# Nanobody CDR swaps against a Bacteroidota S24/S26 peptidase-domain protein

The target was a Peptidase S24/S26A/S26B/S26C domain-containing protein from Bacteroidota; the sequence shown may be one domain of it. The binder was a nanobody (VHH).

Target sequence: MQLIVQNESFFLHILTEIKAGHQVIIPSKGNSMLPFIRPGTDEIELSPIDNNSIRKRNIVLAKTDEGNYVIHRIEKIDGDVITLRGDGNLTTREYCKRSNISAEVTAILRKNRKIEKDNFRWLLHQNLWFSNPLLRRICLGIFRRLKN
Starting nanobody: QVQLVESGGGLVQAGDSLRLSCAASGRTFSDYAMGWFRQALGKEREFVAVISWSGRRTYYTDSVKGRFTISRDNAKNTVYLQMNSLKPEDTAVYYCARYFFIVPKRYRGPGGVDYWGQGTQVTVSS

The predicted pose of the binder on its target:
């Protein structure tokens, strides 16, 4: 979970800027989007929702049905029901209505570089990242070992 | 609530250095971007510098680039402004500011600031 979006006050201030058409840069916290978003080093660019934002594999800011705020990848769209899953989550999923998606992640700022949505690196991960929990466990385990 | 307390201001001569400090009260200091604004007599408060929550990204107004360095120590809940090669034009009250987050198109304005410090005077004589 991203720490910053678990606070109602922060969420409302993000919404204010998004509704005004502005992008917002926030720190990344938590491991739920590993390996794609790396806490402590990455900053996240949030942008207003457009006609292409609510699509499978896009990363969004959403208020879940349980009332939590998450920045997770859309795994499935089933009418008005959206299934969310963090890249670092093996089995845990969240659900929300379309109307509860407030912003899209459009860039990651890492080591003075900007990794933008739809560049080659972004698309490669988006399309190849495993759904299988065992494969995720193995890859995340290797990633954590190499980070040490 | 949150209190921001600046220190380190004073009277110096042109070419001197000063280091400003801003101590923040409260939990979650490391979750916020922090910045410095300044206000010269008879002028509008203007942006000086901002630093991201982790300290990895910094932004400066053009007139201070290469002379001023913003930094932060999250363990001490403190943000710093190292001011080198001071000029008389740098004379102002310097204000510490806490942002909710960085808005690329608005961070230079005061509208994104959550809390302000009381200010510390910096006077640079010729």
């Amino acid at each position: 979970m991203q720490l910053i979006v678990q606070n109602e006050s922060f969420f409302l201030h993000i919404l204010t800027e998004i509704k005004a058409g502005h992008q917002v840069i926030i720190p990344s916290k938590g491991n739920s989007m590993l390996p794609f978003i790396r806490p402590g080093t990455d900053e996240i660019e949030l942008s207003p929702i457009d006609n292409n934002s609510i699509r499978k594999r896009n990363i969004v800011l959403a208020k879940t049905d349980e009332g939590n705020y998450v920045i997770h990848r859309i795994e499935k769209i089933d009418g008005d029901v959206i299934t969310l899953r963090g890249d670092g989550n093996l089995t845990t999923r969240e659900y929300c209505k379309r109307s509860n998606i407030s912003a899209e992640v459009t860039a990651i700022l890492r080591k003075n570089r900007k990794i933008e949505k739809d560049n080659f690196r972004w698309l490669l991960h988006q399309n190849l990242w495993f759904s299988n929990p065992l494969l995720r466990r193995i890859c995340l385990g290797i990633f954590r070992r190499l980070k040490n | 609530q949150v209190q921001l307390v600046e220190s380190g201001g004073g009277l110096v001569q042109a070419g001197d250095s000063l280091r400003l400090s801003c101590a923040a009260s409260g939990r979650t200091f490391s979750d916020y971007a922090m910045g410095w604004f300044r206000q010269a007599l008879g002028k509008e408060r203007e942006f000086v510098a901002v630093i991201s929550w982790s300290g990895r990204r910094t932004y400066y107004t053009d007139s201070v680039k290469g002379r001023f360095t913003i930094s932060r120590d999250n363990a001490k809940n403190t943000v710093y402004l190292q001011m080198n090669s001071l000029k008389p034009e740098d004379t102002a009250v310097y204000y510490c500011a806490r942002y909710f987050f960085i808005v690329p198109k608005r961070y230079r304005g005061p509208g994104g600031v959550d809390y302000w410090g009381q200010g510390t005077q910096v006077t640079v004589s010729s």

Residues are numbered sequentially along each chain, not by an antibody scheme. Nothing here was measured at the bench: the structures, and every call of better or worse, came from a structure prediction model's own scoring of the interface.

## The site

The nanobody sat on a mixed patch of the target. One part was a helix face with Phe10, His13, Ile14 and Glu17. Beside it ran a strand, Val24 to Pro27, largely nonpolar. Glu43 added a negative charge, Lys29 a positive one, and Leu109 a greasy spot next to the basic Arg110 and Lys111. The binder met this patch with CDR1, CDR2 and a long CDR3.

## CDR3 residues 100 and 101, with nearby CDR2

The first mutant combined arginine 56 to alanine, phenylalanine 100 to leucine and phenylalanine 101 to tyrosine. In the starting nanobody, Arg56 only brushed the target's Gly40 and Thr41, Phe100 lay on His13, and Phe101 was buried among His13, Ile14, Glu17, Val24 and Ile26. The triple mutant was predicted to bind the target better, and its swaps were carried forward. Leu100 now rested on Phe10, Tyr101 kept most of its contacts, and the binder's Trp53 gained Ile25, Ile26 and a backbone hydrogen bond to Glu43. That wider nonpolar contact may have helped, though Arg57 lost its salt bridge with Glu43.

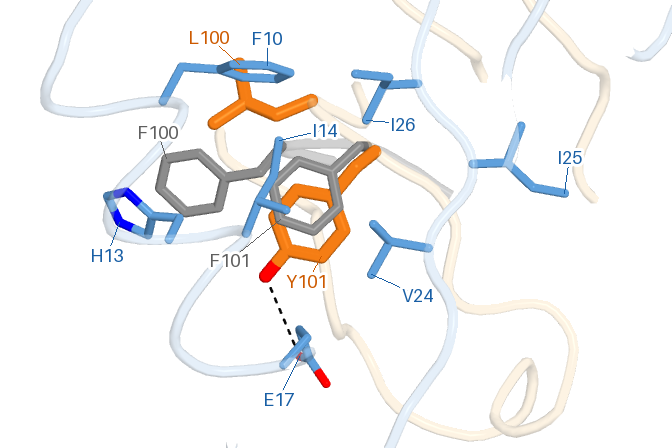
Close-up of phenylalanine 101 to tyrosine and phenylalanine 100 to leucine, with the old side chains in gray, the new ones in orange and target residues, including Phe10, His13, Ile14 and Glu17, in blue. These views use one predicted model apiece and draw its polar contacts as dashes; a bond that most other predictions lack is treated as absent in the text.

Next came serine 52 to arginine with leucine 100 to isoleucine. Ser52 had hydrogen-bonded to Glu43, and Leu100 had covered Phe10. This mutant was expected to match the best design so far, which stayed in place. Arg52 formed a salt bridge with Glu43 and Ile100 stayed on Phe10, but Trp53 lost its backbone hydrogen bond to Glu43. The gain in charge pairing was possibly offset by that loss.

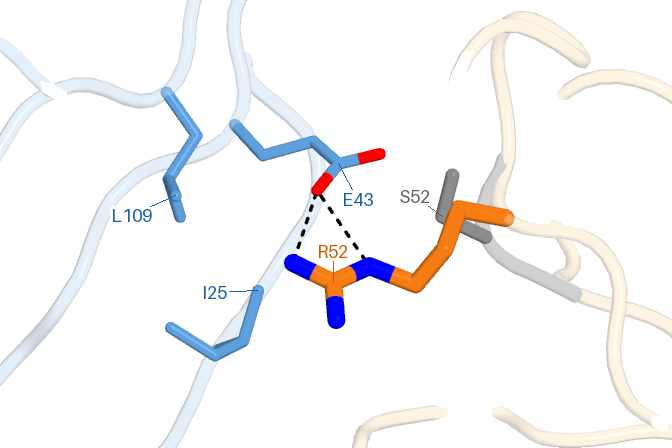
Close-up of serine 52 to arginine, with the target's Ile25, Glu43 and Leu109.

Another mutant paired tyrosine 59 to leucine with tyrosine 101 to glutamate. Tyr59 had little more than grazed Ile25, while Tyr101 nestled against His13, Ile14, Glu17 and Val24. Versus the best design so far, it was probably a much weaker binder, and was dropped. The model could not place it with confidence, so there were no new contacts to read. A negative charge at 101, near Glu17 and nonpolar neighbours, is a likely culprit, but the swaps were not separated.

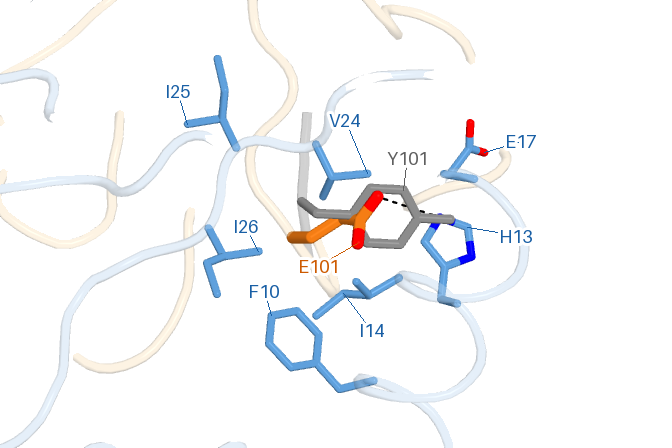
Close-up of tyrosine 101 to glutamate, with target residues including His13, Ile14, Glu17 and Val24.

## CDR2 and the strand edge

Three swaps away from the target followed: glycine 55 to phenylalanine, threonine 58 to serine and, in CDR3, valine 113 to alanine. None of the old residues held a steady contact. The mutant was predicted to bind better than the best design so far, and all three swaps were kept. The new residues did not touch the target either. Ser54 gained a hydrogen bond to Glu43, while Arg106 lost one to His22. These contacts do not really explain the improvement.

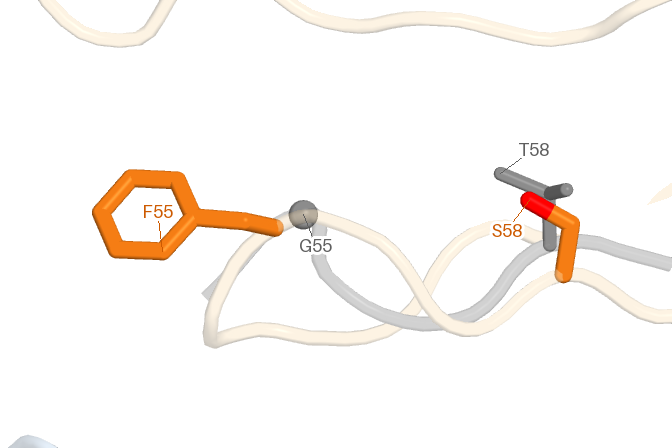
Close-up of glycine 55 to phenylalanine and threonine 58 to serine, with no target residue close enough to be drawn.

Arginine 27 to phenylalanine, tryptophan 53 to valine and isoleucine 102 to tryptophan were then tried together. Arg27 had no steady contact. Trp53 covered Ile25, Ile26, Pro27 and Glu43 and made a backbone hydrogen bond to Glu43, and Ile102 paired backbone to backbone with Ile25. This mutant was predicted to fall far short of the best design so far, and was set aside. No reliable placement emerged. Valine is much smaller than tryptophan and probably covered less of the strand, though any of the three swaps could have contributed.

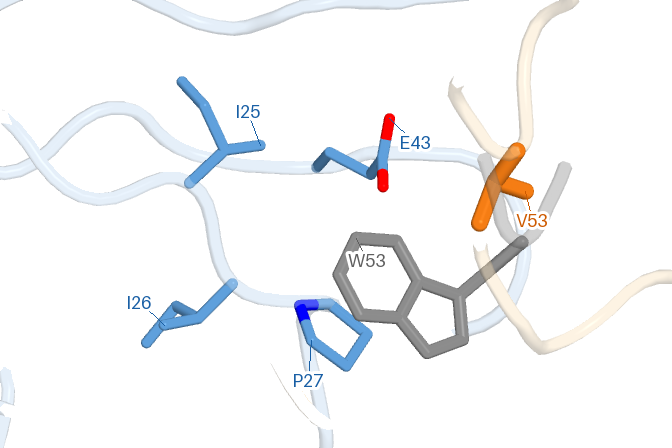
Close-up of tryptophan 53 to valine, with the target's Ile25, Ile26, Pro27 and Glu43.

The following mutant carried serine 54 to lysine and tyrosine 59 to methionine. Ser54 had hydrogen-bonded to Glu43 through both backbone and side chain; Tyr59 lightly touched Ile25 and Leu109. It was probably a weaker binder than the best design so far, and neither swap was kept. Lys54 moved onto Gly40 and its bonds to Glu43 were gone, while Met59 touched nothing steadily. Losing those hydrogen bonds is a plausible cause.

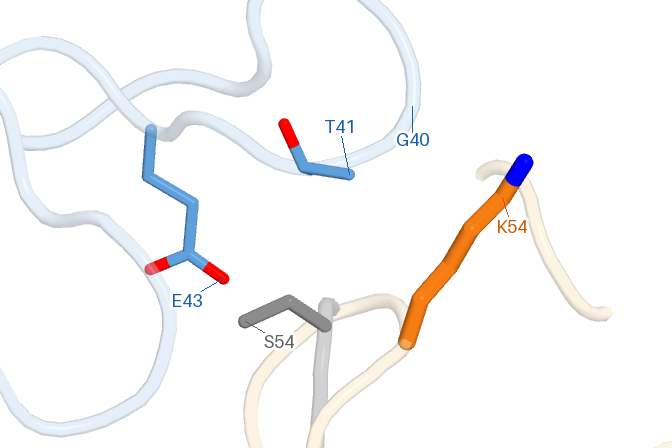
Close-up of serine 54 to lysine, with the target's Gly40, Thr41 and Glu43.

Serine 54 to lysine was also tested beside arginine 27 to threonine and isoleucine 102 to asparagine. The old contacts were as before: Ser54 on Glu43, Ile102 paired with the backbone of Ile25, Arg27 on nothing steady. This mutant was predicted to bind the target much worse, and was not kept. Its pose was too uncertain to read contacts from. Asparagine put a polar side chain where a nonpolar one had been, which may have hurt, but the blame cannot be divided.

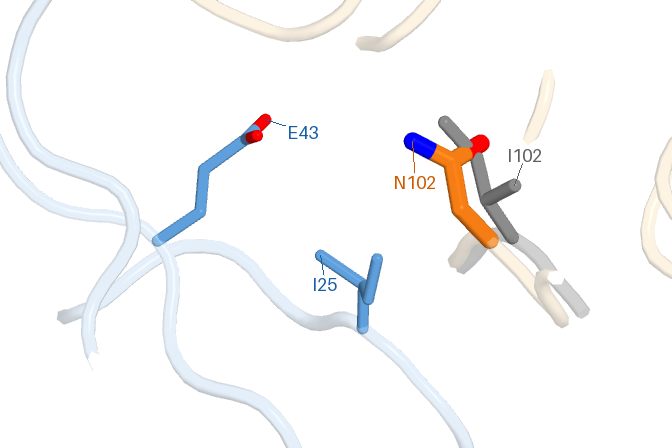
Close-up of isoleucine 102 to asparagine, with the target's Ile25 and Glu43.

## The helix face and its glutamate

Leucine 100 to tyrosine came with tyrosine 101 to histidine. Leu100 had lain on Phe10, and Tyr101 on His13, Ile14, Glu17 and Val24. The double mutant was expected to do far worse than the best design so far, which stood unchanged. Again the model gave no trustworthy placement. Histidine is more polar than tyrosine and may have suited this largely nonpolar spot poorly, though the swap at 100 could also have played a part.

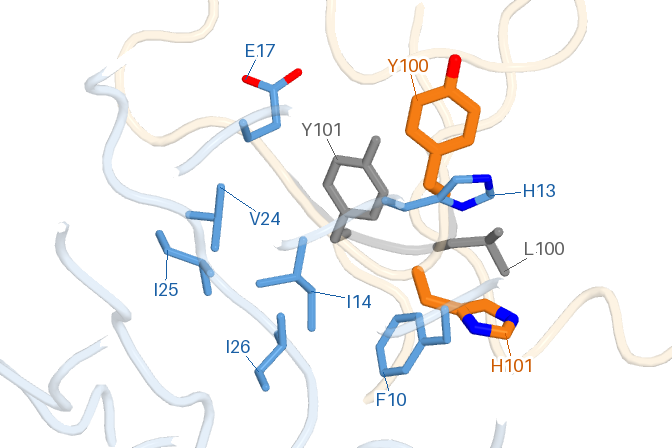
Close-up of tyrosine 101 to histidine and leucine 100 to tyrosine, with target residues including Phe10, His13, Ile14 and Val24.

In the next mutant, serine 52 to glutamate joined arginine 106 to leucine. Ser52 had hydrogen-bonded to Glu43, and Arg106 had formed a salt bridge with Glu17. Versus the best design so far, this was probably a far weaker binder, and both swaps were dropped. Glu52 ended up close to Glu43, and Leu106 lay on His22 with no salt bridge. Like charges facing each other and a lost ion pair would both be expected to hurt.

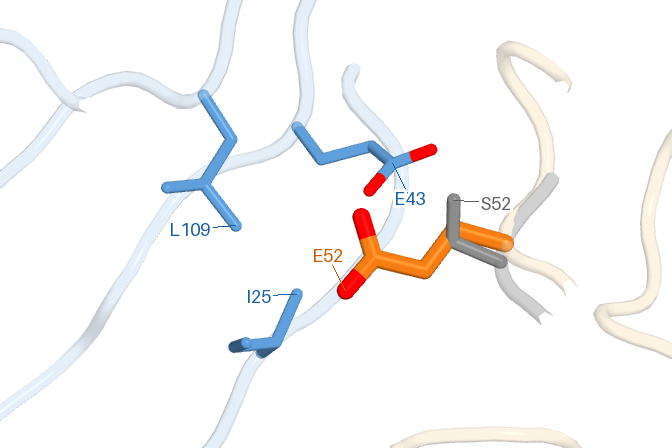
Close-up of serine 52 to glutamate, with the target's Ile25, Glu43 and Leu109.

Arginine 57 to serine, tyrosine 59 to arginine and valine 103 to tryptophan made up another mutant. Arg57 had covered Leu109 and hydrogen-bonded to the backbone of Arg113, Tyr59 had skimmed Ile25 and Leu109, and Val103 had touched Glu17 and His22. It was predicted to bind the target much worse, so nothing was carried forward. Ser57 only grazed Glu43 and Arg59 found no steady partner. Trp103 hydrogen-bonded to Glu17 but left His22, and Arg106 lost its salt bridge with Glu17. That lost charge pairing may be part of the reason.

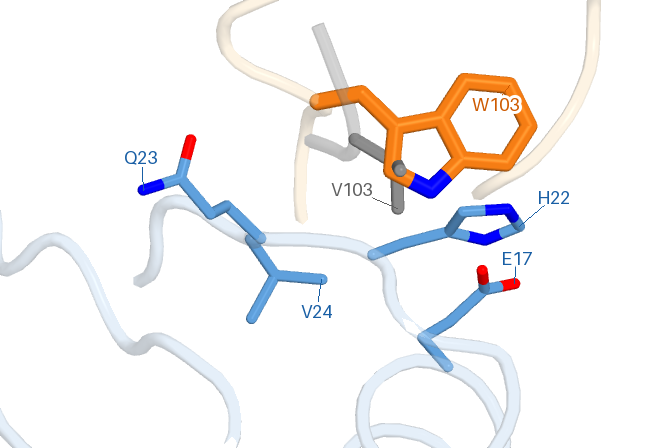
Close-up of valine 103 to tryptophan, with the target's Glu17, His22, Gln23 and Val24.

## CDR2 over Leu109

The same two CDR2 positions were revisited with arginine 57 to leucine and tyrosine 59 to isoleucine. Arg57 still lay over Leu109 and bonded to the backbone of Arg113; Tyr59 still made only slight contact. This mutant was predicted to outperform the best design so far, and both swaps were carried forward. Leu57 stayed on Leu109, Ala56 joined it there, and Ser54 reached Thr41, while Ile59 touched nothing steadily. A nonpolar residue against Leu109, without arginine's positive charge near the target's basic residues, probably suited this corner.

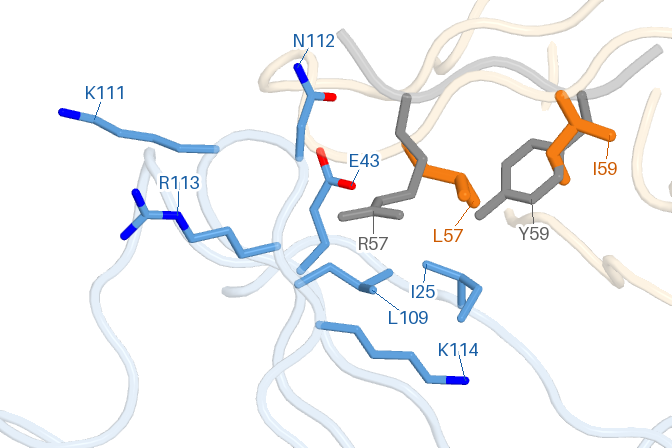
Close-up of arginine 57 to leucine and tyrosine 59 to isoleucine, with target residues including Leu109, Lys111, Asn112 and Arg113.

## The rest of CDR3, and CDR1

Proline 104 to glycine was combined with arginine 106 to asparagine. Pro104 had rested on Ile25, and Arg106 had held its salt bridge with Glu17. The mutant was probably a weaker binder than the best design so far, and was not kept. Gly104 paired backbone to backbone with Gln23, but Asn106 made no steady contact, and Asp31 lost its salt bridge with Lys29. Asparagine carries no charge to pair with Glu17, which fits the drop.

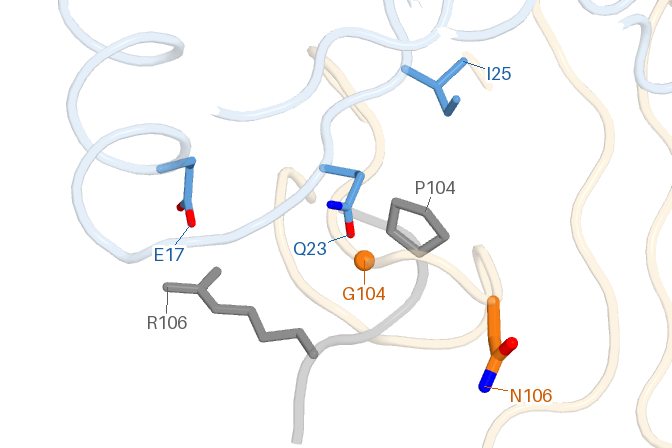
Close-up of proline 104 to glycine and arginine 106 to asparagine, with the target's Glu17, Gln23 and Ile25.

Aspartate 31 to phenylalanine then appeared with valine 103 to asparagine. Asp31 had touched Val5 and formed a salt bridge with Lys29; Val103 had lain against Glu17 and His22. This mutant was predicted to bind the target much worse, and both swaps were dropped. Phe31 sat on Leu3 and Val5, and Asn103 hydrogen-bonded to Glu17 without touching His22 steadily. The lost salt bridge and the loss of nonpolar contact at 103 may both have counted.

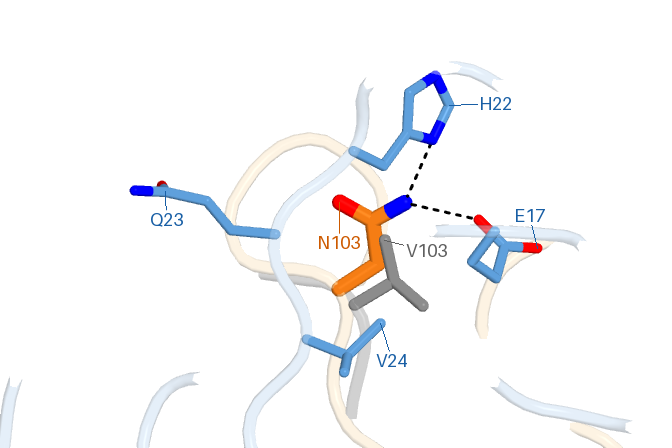
Close-up of valine 103 to asparagine, with the target's Glu17, His22, Gln23 and Val24.

Aspartate 31 to glutamate, tyrosine 101 to leucine and proline 104 to isoleucine were tried as a set. Asp31 bridged to Lys29, Tyr101 now covered His13, Ile14 and Val24, and Pro104 lay on Ile25. The mutant was expected to perform level with the best design so far, which was retained. Glu31 only grazed Lys29, but Leu101 added Phe10 to its contacts and Ile104 reached Gln23, Ile25 and Glu45. Leu57 lost Leu109. Gains and losses seem to have roughly cancelled.

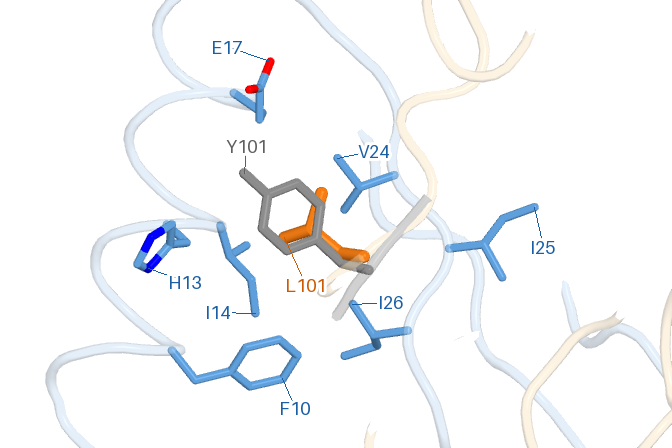
Close-up of tyrosine 101 to leucine, with target residues including Phe10, His13, Ile14 and Val24.

Aspartate 31 to glutamate returned with leucine 100 to isoleucine and tyrosine 101 to histidine. The old residues held the same places, on Lys29 and Val5, on Phe10, and on His13, Ile14 and Val24. Versus the best design so far, this was probably a much weaker binder, and it was dropped. Glu31 and Ile100 made only faint contacts, while His101 touched the same three residues as tyrosine had. The first two swaps had each appeared in a mutant that held level, so suspicion falls on histidine's polarity, without proof.

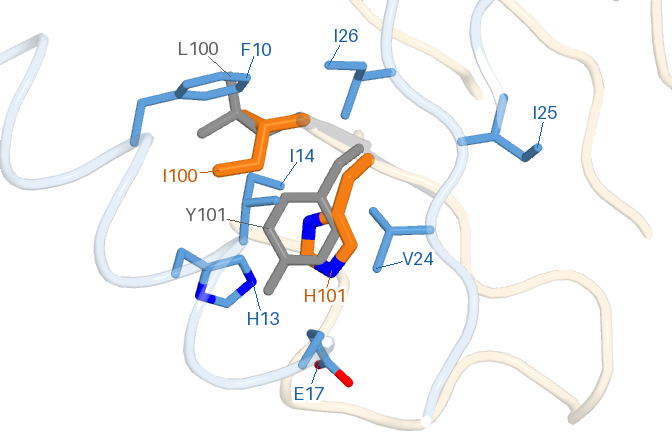
Close-up of tyrosine 101 to histidine and leucine 100 to isoleucine, with target residues including Phe10, His13, Ile14 and Val24.

## The overall best design

The best overall was the mutant that brought in Leu57 and Ile59, on top of Ala56, Leu100, Tyr101, Phe55, Ser58 and Ala113. It was predicted to bind far better than the starting nanobody.

Best nanobody: QVQLVESGGGLVQAGDSLRLSCAASGRTFSDYAMGWFRQALGKEREFVAVISWSFALSIYTDSVKGRFTISRDNAKNTVYLQMNSLKPEDTAVYYCARYLYIVPKRYRGPGGADYWGQGTQVTVSS

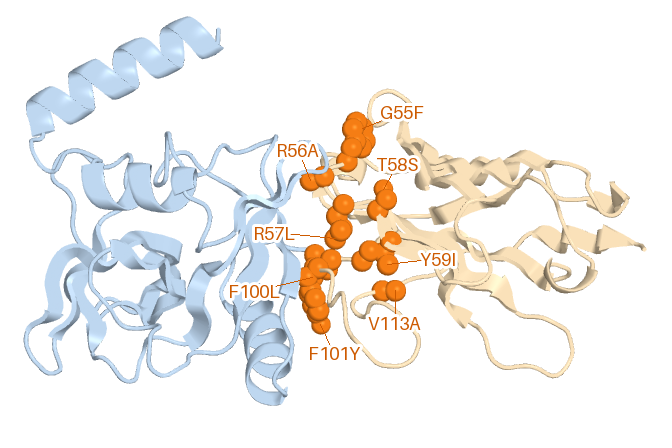
The whole final complex, with the target in pale blue, the binder in pale orange and the side chains that differ from the start shown as orange spheres.

## What this target wants from a binder

The predictions favor a nonpolar or tyrosine side chain at position 101, against His13, Ile14 and Val24. Phenylalanine, tyrosine and leucine all appeared in designs that held up, while every mutant with glutamate or histidine there fell far behind. Position 100 favors a nonpolar residue over Phe10, with leucine the choice in the best design.

Around Glu43, small hydrogen-bonding residues worked at 52 and 54. Arginine was tolerated at 52, but glutamate is best avoided, and both mutants with lysine at 54 lost ground. Trp53 is worth keeping over the strand, as is Ile102 beside Ile25, although their replacements were only tested in company.

Near Glu17, the predictions favor a positive charge at 106: both mutants that removed it did worse. Valine looks the safest choice at 103, since tryptophan and asparagine each came with a large drop. Over Leu109, leucine at 57 fits better than serine seems to.

Asp31 can pair with Lys29, but glutamate there also appeared in a mutant that held level, so the need for aspartate is uncertain. Proline and isoleucine both seem acceptable at 104. The benefit of the swaps at 55, 58 and 113 remains unexplained by contacts, and nearly all these lessons rest on swaps tested together.